# Side-chain changes in a nanobody designed against UPF0102 protein PTD2_07269

Target, PTD2_07269 from Alteromonadales: MNWFSTVFQNSRDKGQYYEQLAQKYLISQGLTPVTCNFWCKLGEIDLIMQDKKTWVFIEVKYRKSQRYGGANVAFTTQKQQRLRRAIEHYIQLNQLQNSPLRVDFIAINGQNPYQFNWFKNVL

Starting nanobody, numbered sequentially along the chain: QVQLQESGGGLVQAGGSLRVSCAASGRNSNMDIAAWFRQAPGKEREFLAAMLTDGKTEYGDSVRGRFTISRDYAKNSVDLQLDGLRPEDTAVYYCAALIFYKEGGNWYMEEYWGQGTQVTVSS

Computed backbone of the complex, before any changes:
């Protein structure tokens, strides 16, 4: 049982847990947090962070097993399209049309240790 | 592998202070994220404080303003200063750490726990 589990139940029900792990990992890599779990009717953005002046929109995926590619292959074309629409909405609401931005994908596999794969500029 | 060792627990009068310390030893023993928890008999483990890799701190609501987390880089330890102690603070105090490391081209995160140190506050 990991130390964040006092906030969330078992690992299967812990979508927010893996987003928080990804956020802590990215903070350790030098990114600055902005928000988690932006929601709109067009879609959801798992994490929003900044890399200096660049806005980084992040999709996070967890798989316990690397079987069939694990989390590394979970960012499908359909998910990418939904994420793009949610990001466009976020940009409009926050007036970021002229700001540098990118989309990253974080794959988390296994359990203690957890393996992290960070795919930058995936859109 | 990493071992976490708590120290500094003991018996103290209400209103008093204690400092508990968590020292890490072993390979890859940098505590990138460290936290303190406590558990009283028959209760769930309670989050107290965390120290993040960027130096930011987080506190649980029940202890905000009374407890202070700090890092001692020379001792490779994370300490929790317990001030204004009350009998309801009586518990076993546990240290936990999340350690991010790179091995074989991949990033990993591993969670470690100490064995705990008893803090007893008499009225």
């Amino acid at each position: 049982m990991n130390w964040f589990s006092t906030v969330f139940q078992n690992s299967r029900d812990k979508g927010q847990y893996y987003e928080q792990l990804a956020q802590k990992y990215l903070i350790s890599q030098g990114l600055t947090p902005v928000t988690c779990n932006f929601w709109c009717k067009l879609g959801e953005i798992d994490l929003i962070m900044q890399d200096k002046k660049t806005w980084v929109f992040i999709e996070v995926k967890y798989r316990k097993s690397q079987r069939y590619g694990g989390a590394n292959v979970a960012f499908t074309t359909q998910k990418q399209q939904r994420l793009r629409r949610a990001i466009e909405h976020y940009i409009q609401l926050n007036q970021l049309q002229n700001s540098p931005l990118r989309v990253d994908f974080i794959a988390i596999n296994g359990q203690n240790p957890y393996q992290f794969n960070w795919f930058k500029n995936v859109l | 592998q990493v071992q976490l060792q708590e120290s500094g627990g003991g018996l103290v009068q209400a209103g008093g202070s204690l400092r508990v310390s968590c020292a890490a030893s072993g390979r890859n023993s940098n505590m990138d994220i460290a936290a303190w928890f406590r558990q009283a008999p028959g209760k769930e483990r309670e989050f107290l404080a965390a120290m993040l890799t960027d130096g930011k701190t987080e506190y649980g609501d029940s202890v905000r303003g009374r407890f202070t987390i700090s890092r001692d880089y020379a001792k490779n330890s994370v300490d929790l200063q317990l001030d204004g102690l009350r009998p309801e603070d009586t518990a076993v105090y546990y240290c936990a750490a999340l350690i991010f490391y790179k091995e074989g081209g991949n990033w990993y995160m591993e969670e470690y726990w100490g064995q705990g140190t008893q803090v007893t506050v008499s009225s």

All structures and outcomes are computed, not measured, and each effect comes from comparing predicted interfaces.

## Round 1: T53S and F100Y

Predicted affinity after T53S in CDR2 and F100Y in CDR3 stands below that of the incumbent, the starting design, which is retained. Binder T53 packs against target S28, and binder F100 against target Y25 and F116. The variant has no reliable pose, and either the lost methyl or the added hydroxyl could be responsible.

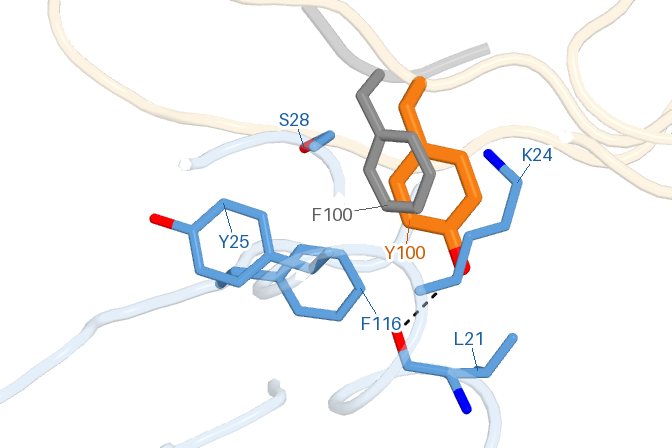
F100Y near target K24, Y25 and F116, with the old side chain gray, the new one orange and target residues blue. Here and below, any dashes link polar atoms that lie close in one sampled model; some don't hold up in repeat predictions, and the text doesn't count them.

## Round 2: Y108T

With Y108T in CDR3, the target is expected to find the nanobody a looser partner, so the incumbent stays. The binder's tyrosine lies against target P113 and Q115. The variant cannot be placed confidently, perhaps because threonine is too short to cover that surface.

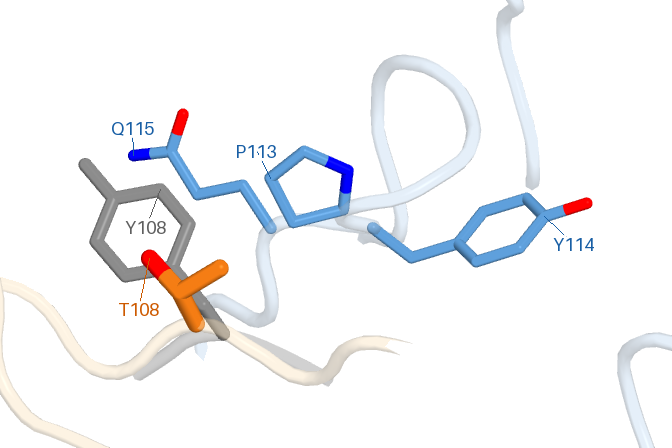
Y108T laid onto the earlier pose, near target P113, Y114 and Q115.

## Round 3: F100L

F100L in CDR3 greatly improves predicted binding and is carried forward. Leucine keeps phenylalanine's contacts with target Y25 and F116 and adds K24. The pose shifts: binder D32 forms a salt bridge with target K24, and binder I33 moves from target K24 to Y17. A smaller, more flexible hydrophobic side chain may let the nanobody settle better against this helix.

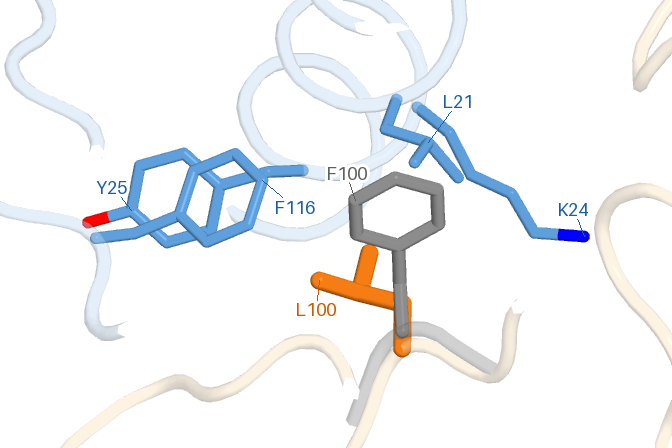
F100L near target K24, Y25 and F116, with the old binder laid onto the new pose.

## Round 4: M31L, T57L, E103R and E110Q

Calculations indicate that M31L (CDR1), T57L (CDR2), E103R and E110Q (both CDR3) together favor complex formation, and the variant becomes the incumbent. Only position 110 steadily touches the target, at P113, both before and after. Binder I33 and L52 gain target F4, while binder D32 loses its salt bridge. The benefit may be indirect and cannot be assigned to one change.

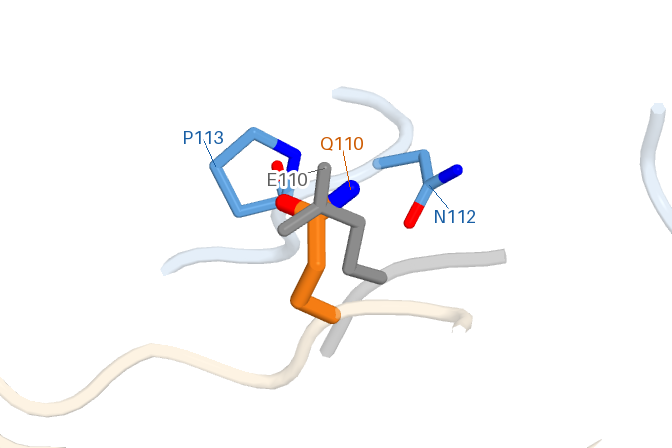
E110Q beside target N112 and P113.

## Round 5: Y108T

Modelled binding after Y108T in CDR3 is weaker, and the change is dropped. Threonine only grazes target P113 through F116, where tyrosine packs on P113 and Q115. Binder I33, L52 and L98 also lose target F4, suggesting that the ring helps seat the wider interface.

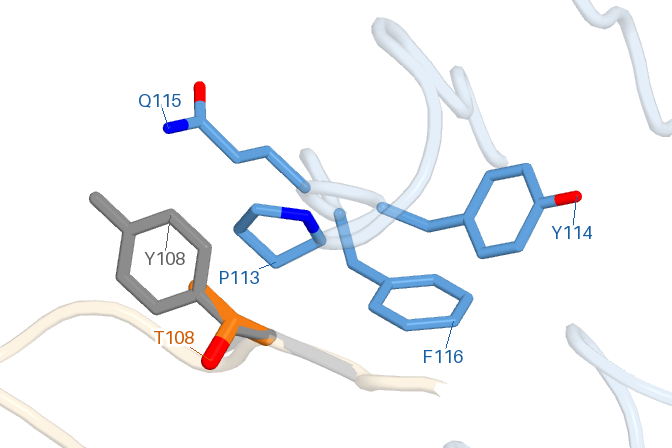
Y108T beside target P113 through F116.

## Round 6: L100I, W107I, Y108S and M109W

Computed affinity after L100I, W107I, Y108S and M109W, all in CDR3, falls far below that of the incumbent, which remains. No dependable pose emerges. In the incumbent, binder W107 and M109 form backbone hydrogen bonds with target F116 and Y114, and their side chains reach target Y25 and L21, respectively. Reshaping so much of this segment probably disturbs its pairing with the target strand.

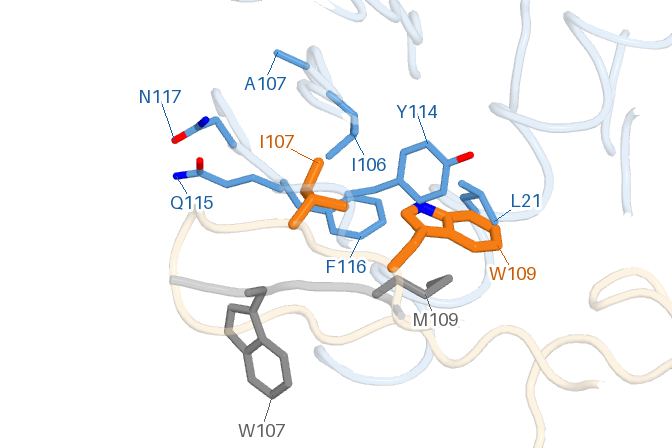
W107I and M109W laid onto the earlier pose, near target L21 and Y114 through F116.

## Round 7: L98I and Y108T

L98I and Y108T in CDR3 are predicted to make a much looser partner for the target, and neither is kept. Binder L98 normally packs on target W3 and F4, and binder Y108 on target P113 and Q115. The variant's pose is uncertain. Y108T is already unfavorable alone, and isoleucine's branching near the backbone may add to the cost.

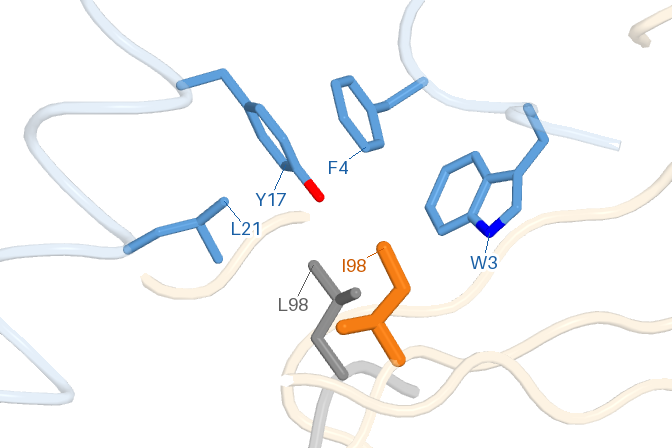
L98I near target W3, F4, Y17 and L21.

## Round 8: N30R, D54E, L100F and N106T

N30R (CDR1), D54E (CDR2), L100F and N106T (both CDR3) sharply reduce predicted binding and are discarded. Arginine loses asparagine's hydrogen bonding to target K24, glutamate retains a hydrogen bond to target Q23, and threonine packs on target Q115. Phenylalanine still reaches target Y25 and F116. Its return is a plausible cause given round 3, but is not isolated here.

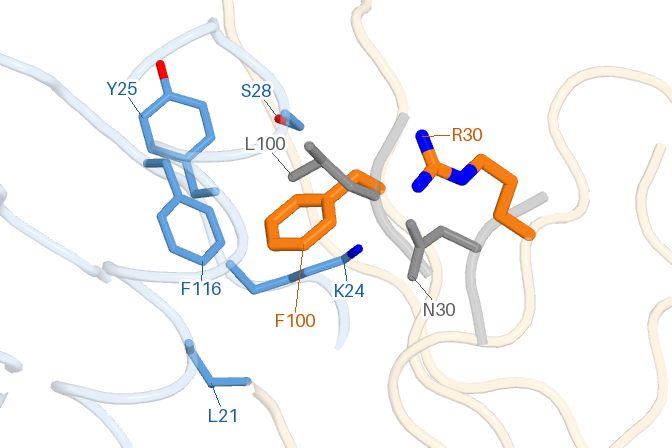
L100F and N30R near target K24, Y25, S28 and F116.

## Round 9: N30R, T53R, L57T and Q110R

In the calculations, N30R (CDR1), T53R and L57T (CDR2), and Q110R (CDR3) strongly disfavor complex formation, so the incumbent holds. Binder T53 hydrogen-bonds to target Q20 and Q23, whereas R53 keeps only the bond to Q23. Binder R30 loses target K24, and contacts at binder 57 and 110 are unchanged. The lost hydrogen bonds may contribute.

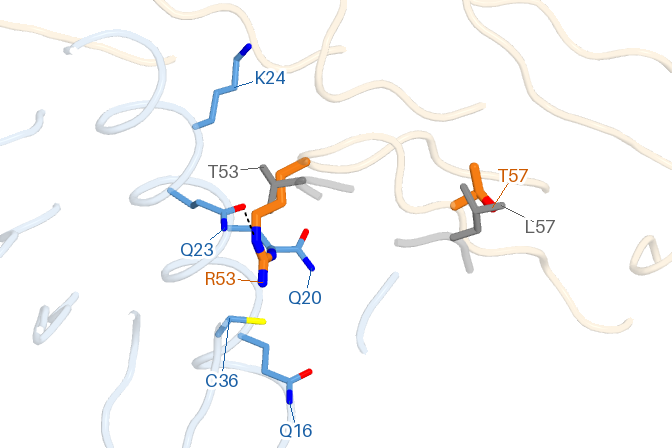
T53R and L57T near target Q20, Q23 and K24.

## Round 10: Y108F

Predicted binding after Y108F in CDR3 is about the same, and the incumbent is kept. Phenylalanine covers target P113 and Q115 as tyrosine does. Taken with the threonine results, this suggests that the ring matters and its hydroxyl is dispensable.

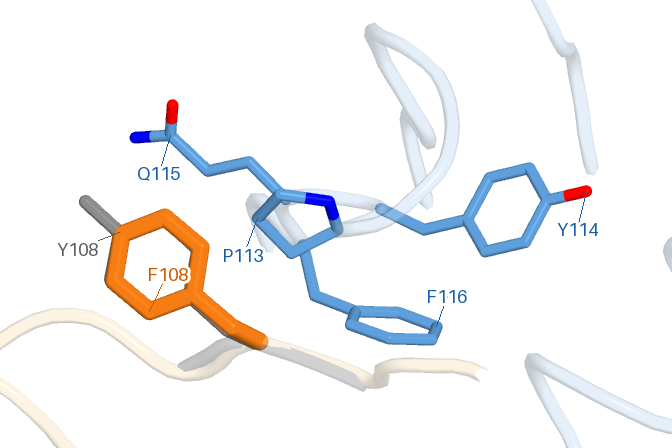
Y108F beside target P113 and Q115.

## Round 11: N30R and D54G

Expected affinity after N30R in CDR1 and D54G in CDR2 is roughly level with that of the incumbent, which stays. The changes give up hydrogen bonds to target K24 and Q23, respectively, while binder D32 regains its salt bridge to target K24. Those bonds appear expendable or compensated, so N30R alone is unlikely to explain rounds 8 and 9.

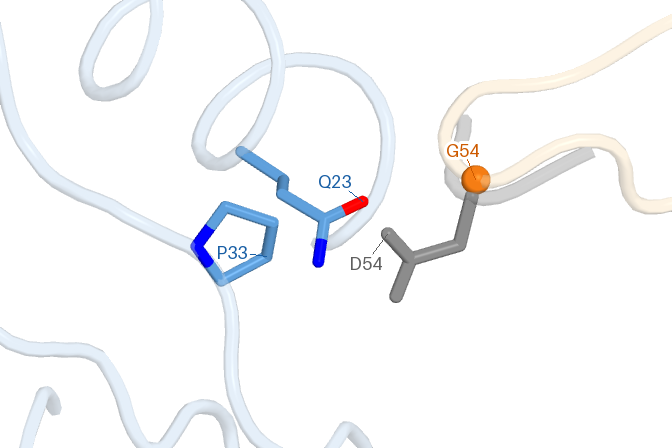
D54G near target Q23 and P33.

## Round 12: T53R

With T53R in CDR2, the target should find the nanobody a far looser partner, according to the model, and threonine is retained. Binder T53 nestles against target Q20 and K24 and hydrogen-bonds to Q20 and Q23. The variant lacks a credible pose. Arginine may be too long here, and its charge may be unwelcome beside target K24.

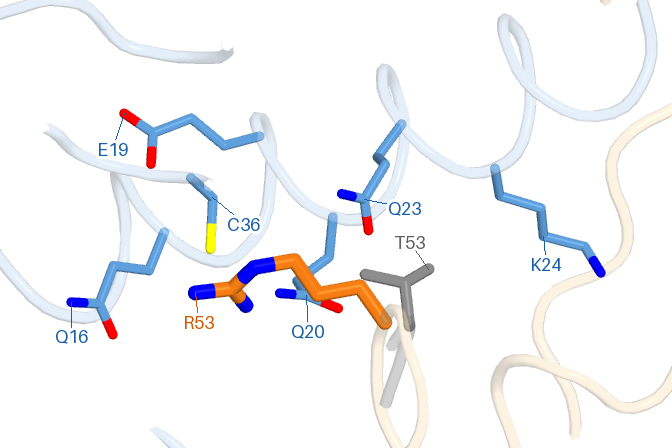
T53R laid onto the earlier pose, near target Q20, Q23 and K24.

## Round 13: K56I and E58S

K56I and E58S in CDR2 improve modelled binding, and both are adopted. Lysine skims target Q16, whereas isoleucine brushes target F8 and Q20. Serine replaces glutamate's packing on target V7 with light contact at V7 and F8. Removing charges beside this hydrophobic patch may help, although such faint contacts explain little.

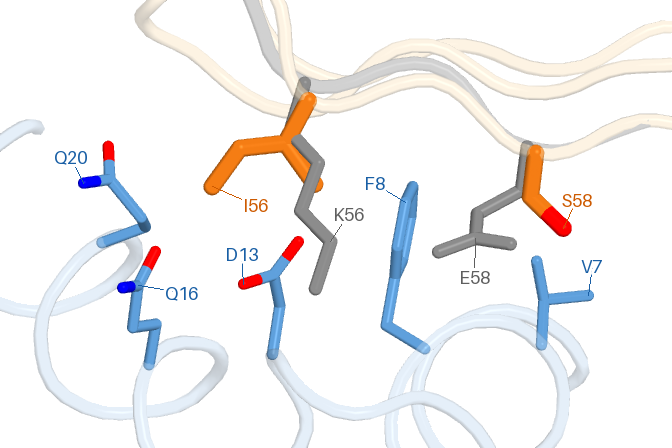
K56I and E58S near target V7, F8, Q16 and Q20, with the old binder laid onto the new pose.

## Round 14: G55D and N106I

Calculations show G55D in CDR2 and N106I in CDR3 favoring complex formation, and the pair is carried forward. Binder position 55 has no steady target contact in either form. Isoleucine packs against target Q115, which asparagine only skims, and binder T53 recovers packing on target Q20. The added nonpolar surface is a plausible contributor, though neither change is tested alone.

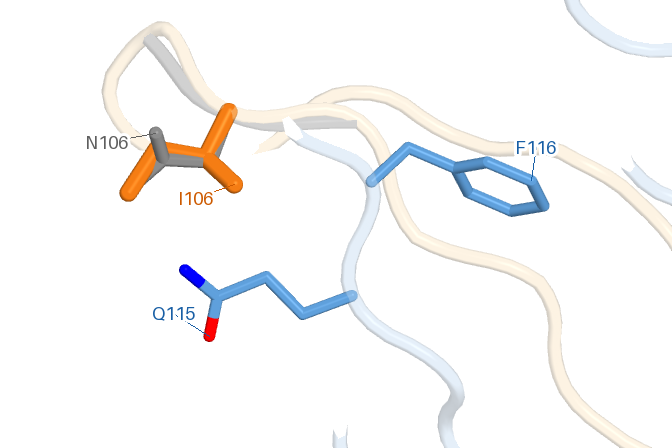
N106I beside target Q115 and F116.

## Round 15: A50G and Y108F

Computed binding after A50G in CDR2 and Y108F in CDR3 is essentially the same, leaving the incumbent in place. Glycine loses most of alanine's contact with target F8, and phenylalanine preserves packing on target P113 and Q115. The alanine methyl appears to contribute little.

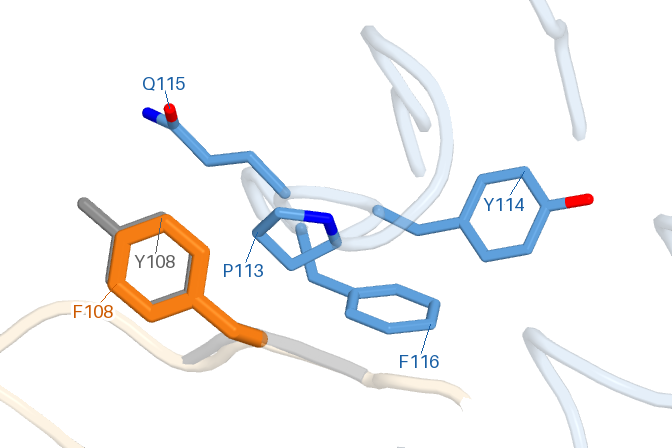
Y108F against target P113 and Q115.

## Round 16: S58K

Predicted affinity after S58K in CDR2 stands about level with that of the incumbent, and serine stays. Lysine trades packing on target F8 for packing on V7, a hydrogen bond to its backbone and a salt bridge with target D13. Binder I56 also loses target F8, so the lost packing may offset the polar gains.

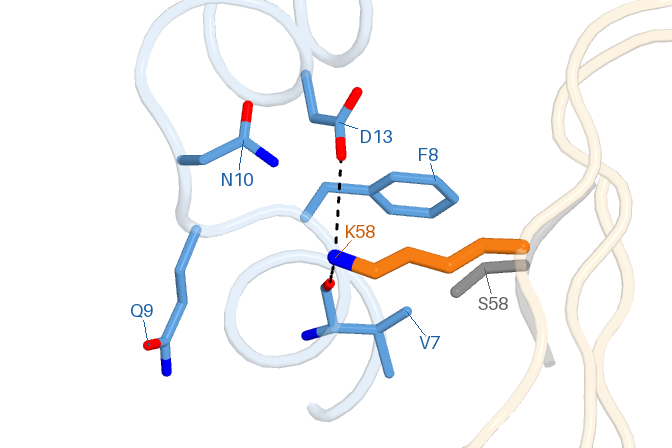
S58K near target V7, F8 and D13.

## Round 17: D32N, L57T, L100F and R103E

D32N (CDR1), L57T (CDR2), L100F and R103E (both CDR3) give the target a much looser predicted partner and are not adopted. No pose is trustworthy. In the incumbent, binder D32 touches target K24, binder L57 grazes target F8, and binder R103 has no steady contact. Replacing binder L100 against target Y25 and F116 is again suspect, though the other changes may share the cost.

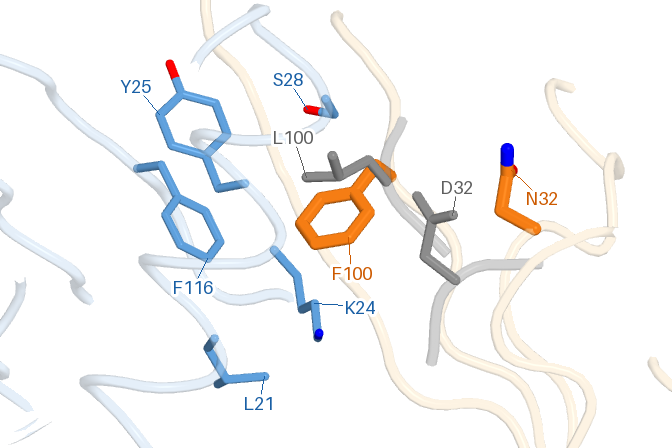
L100F and D32N near target K24, Y25 and F116.

## Round 18: I33M, D55E, I56E and W107Y

I33M (CDR1), D55E and I56E (CDR2), and W107Y (CDR3) reduce predicted binding, so the incumbent is retained. Binder M33 adds target L21, binder Y107 keeps tryptophan's contacts and adds a hydrogen bond to target Q29, and binder 55 stays out of contact. Binder E56 loses isoleucine's packing on target F8, Q16 and Q20. A charge beside F8 may be costly, but its effect is not separated from the others.

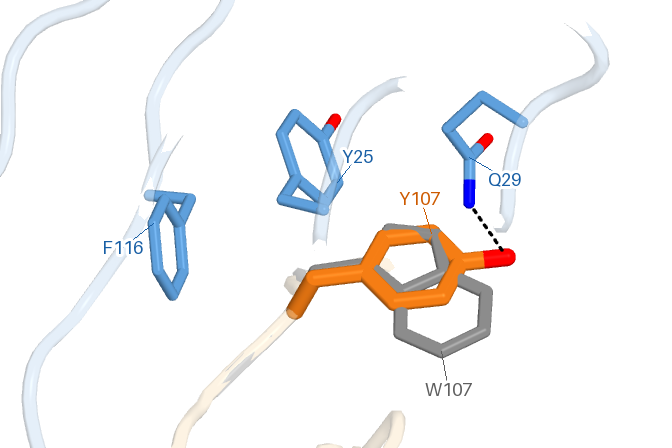
W107Y beside target Y25, Q29 and F116.

## The resulting design

The best design is the round 14 variant, which carries M31L, G55D, K56I, T57L, E58S, F100L, E103R, N106I and E110Q. It has a confidently modelled interface and is predicted to bind far better than the start.

Final nanobody: QVQLQESGGGLVQAGGSLRVSCAASGRNSNLDIAAWFRQAPGKEREFLAAMLTDDILSYGDSVRGRFTISRDYAKNSVDLQLDGLRPEDTAVYYCAALILYKRGGIWYMQEYWGQGTQVTVSS

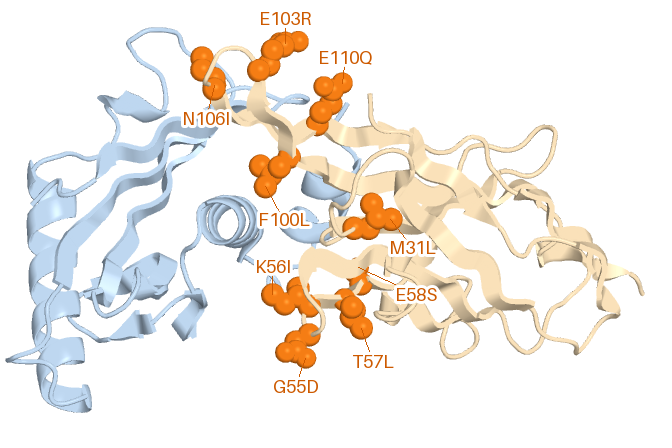
The final complex, with the target pale blue, the binder pale orange and side chains that differ from the start as orange spheres.

## What the target wants from a binder

The predictions favor a CDR3 that pairs with the target strand, with binder W107 and M109 making backbone hydrogen bonds to target F116 and Y114. Single changes support leucine at binder 100, against target Y25 and F116, and an aromatic ring at binder 108, over target P113 and Q115. They also favor compact, polar threonine over arginine at binder 53, beside target Q20.

The target's N-terminal W3, F4, V7 and F8 are covered largely by hydrophobic binder residues, including I33, L52, I56, L98 and framework F37, F47 and W113. Isoleucine at binder 56 and 106 is favored, though only in combination with other changes.

The predictions argue against phenylalanine at binder 100, threonine at 108, arginine at 53 and wholesale replacement of the strand-pairing segment. Extra polar contacts, such as those of lysine at binder 58, need not bring a predicted gain.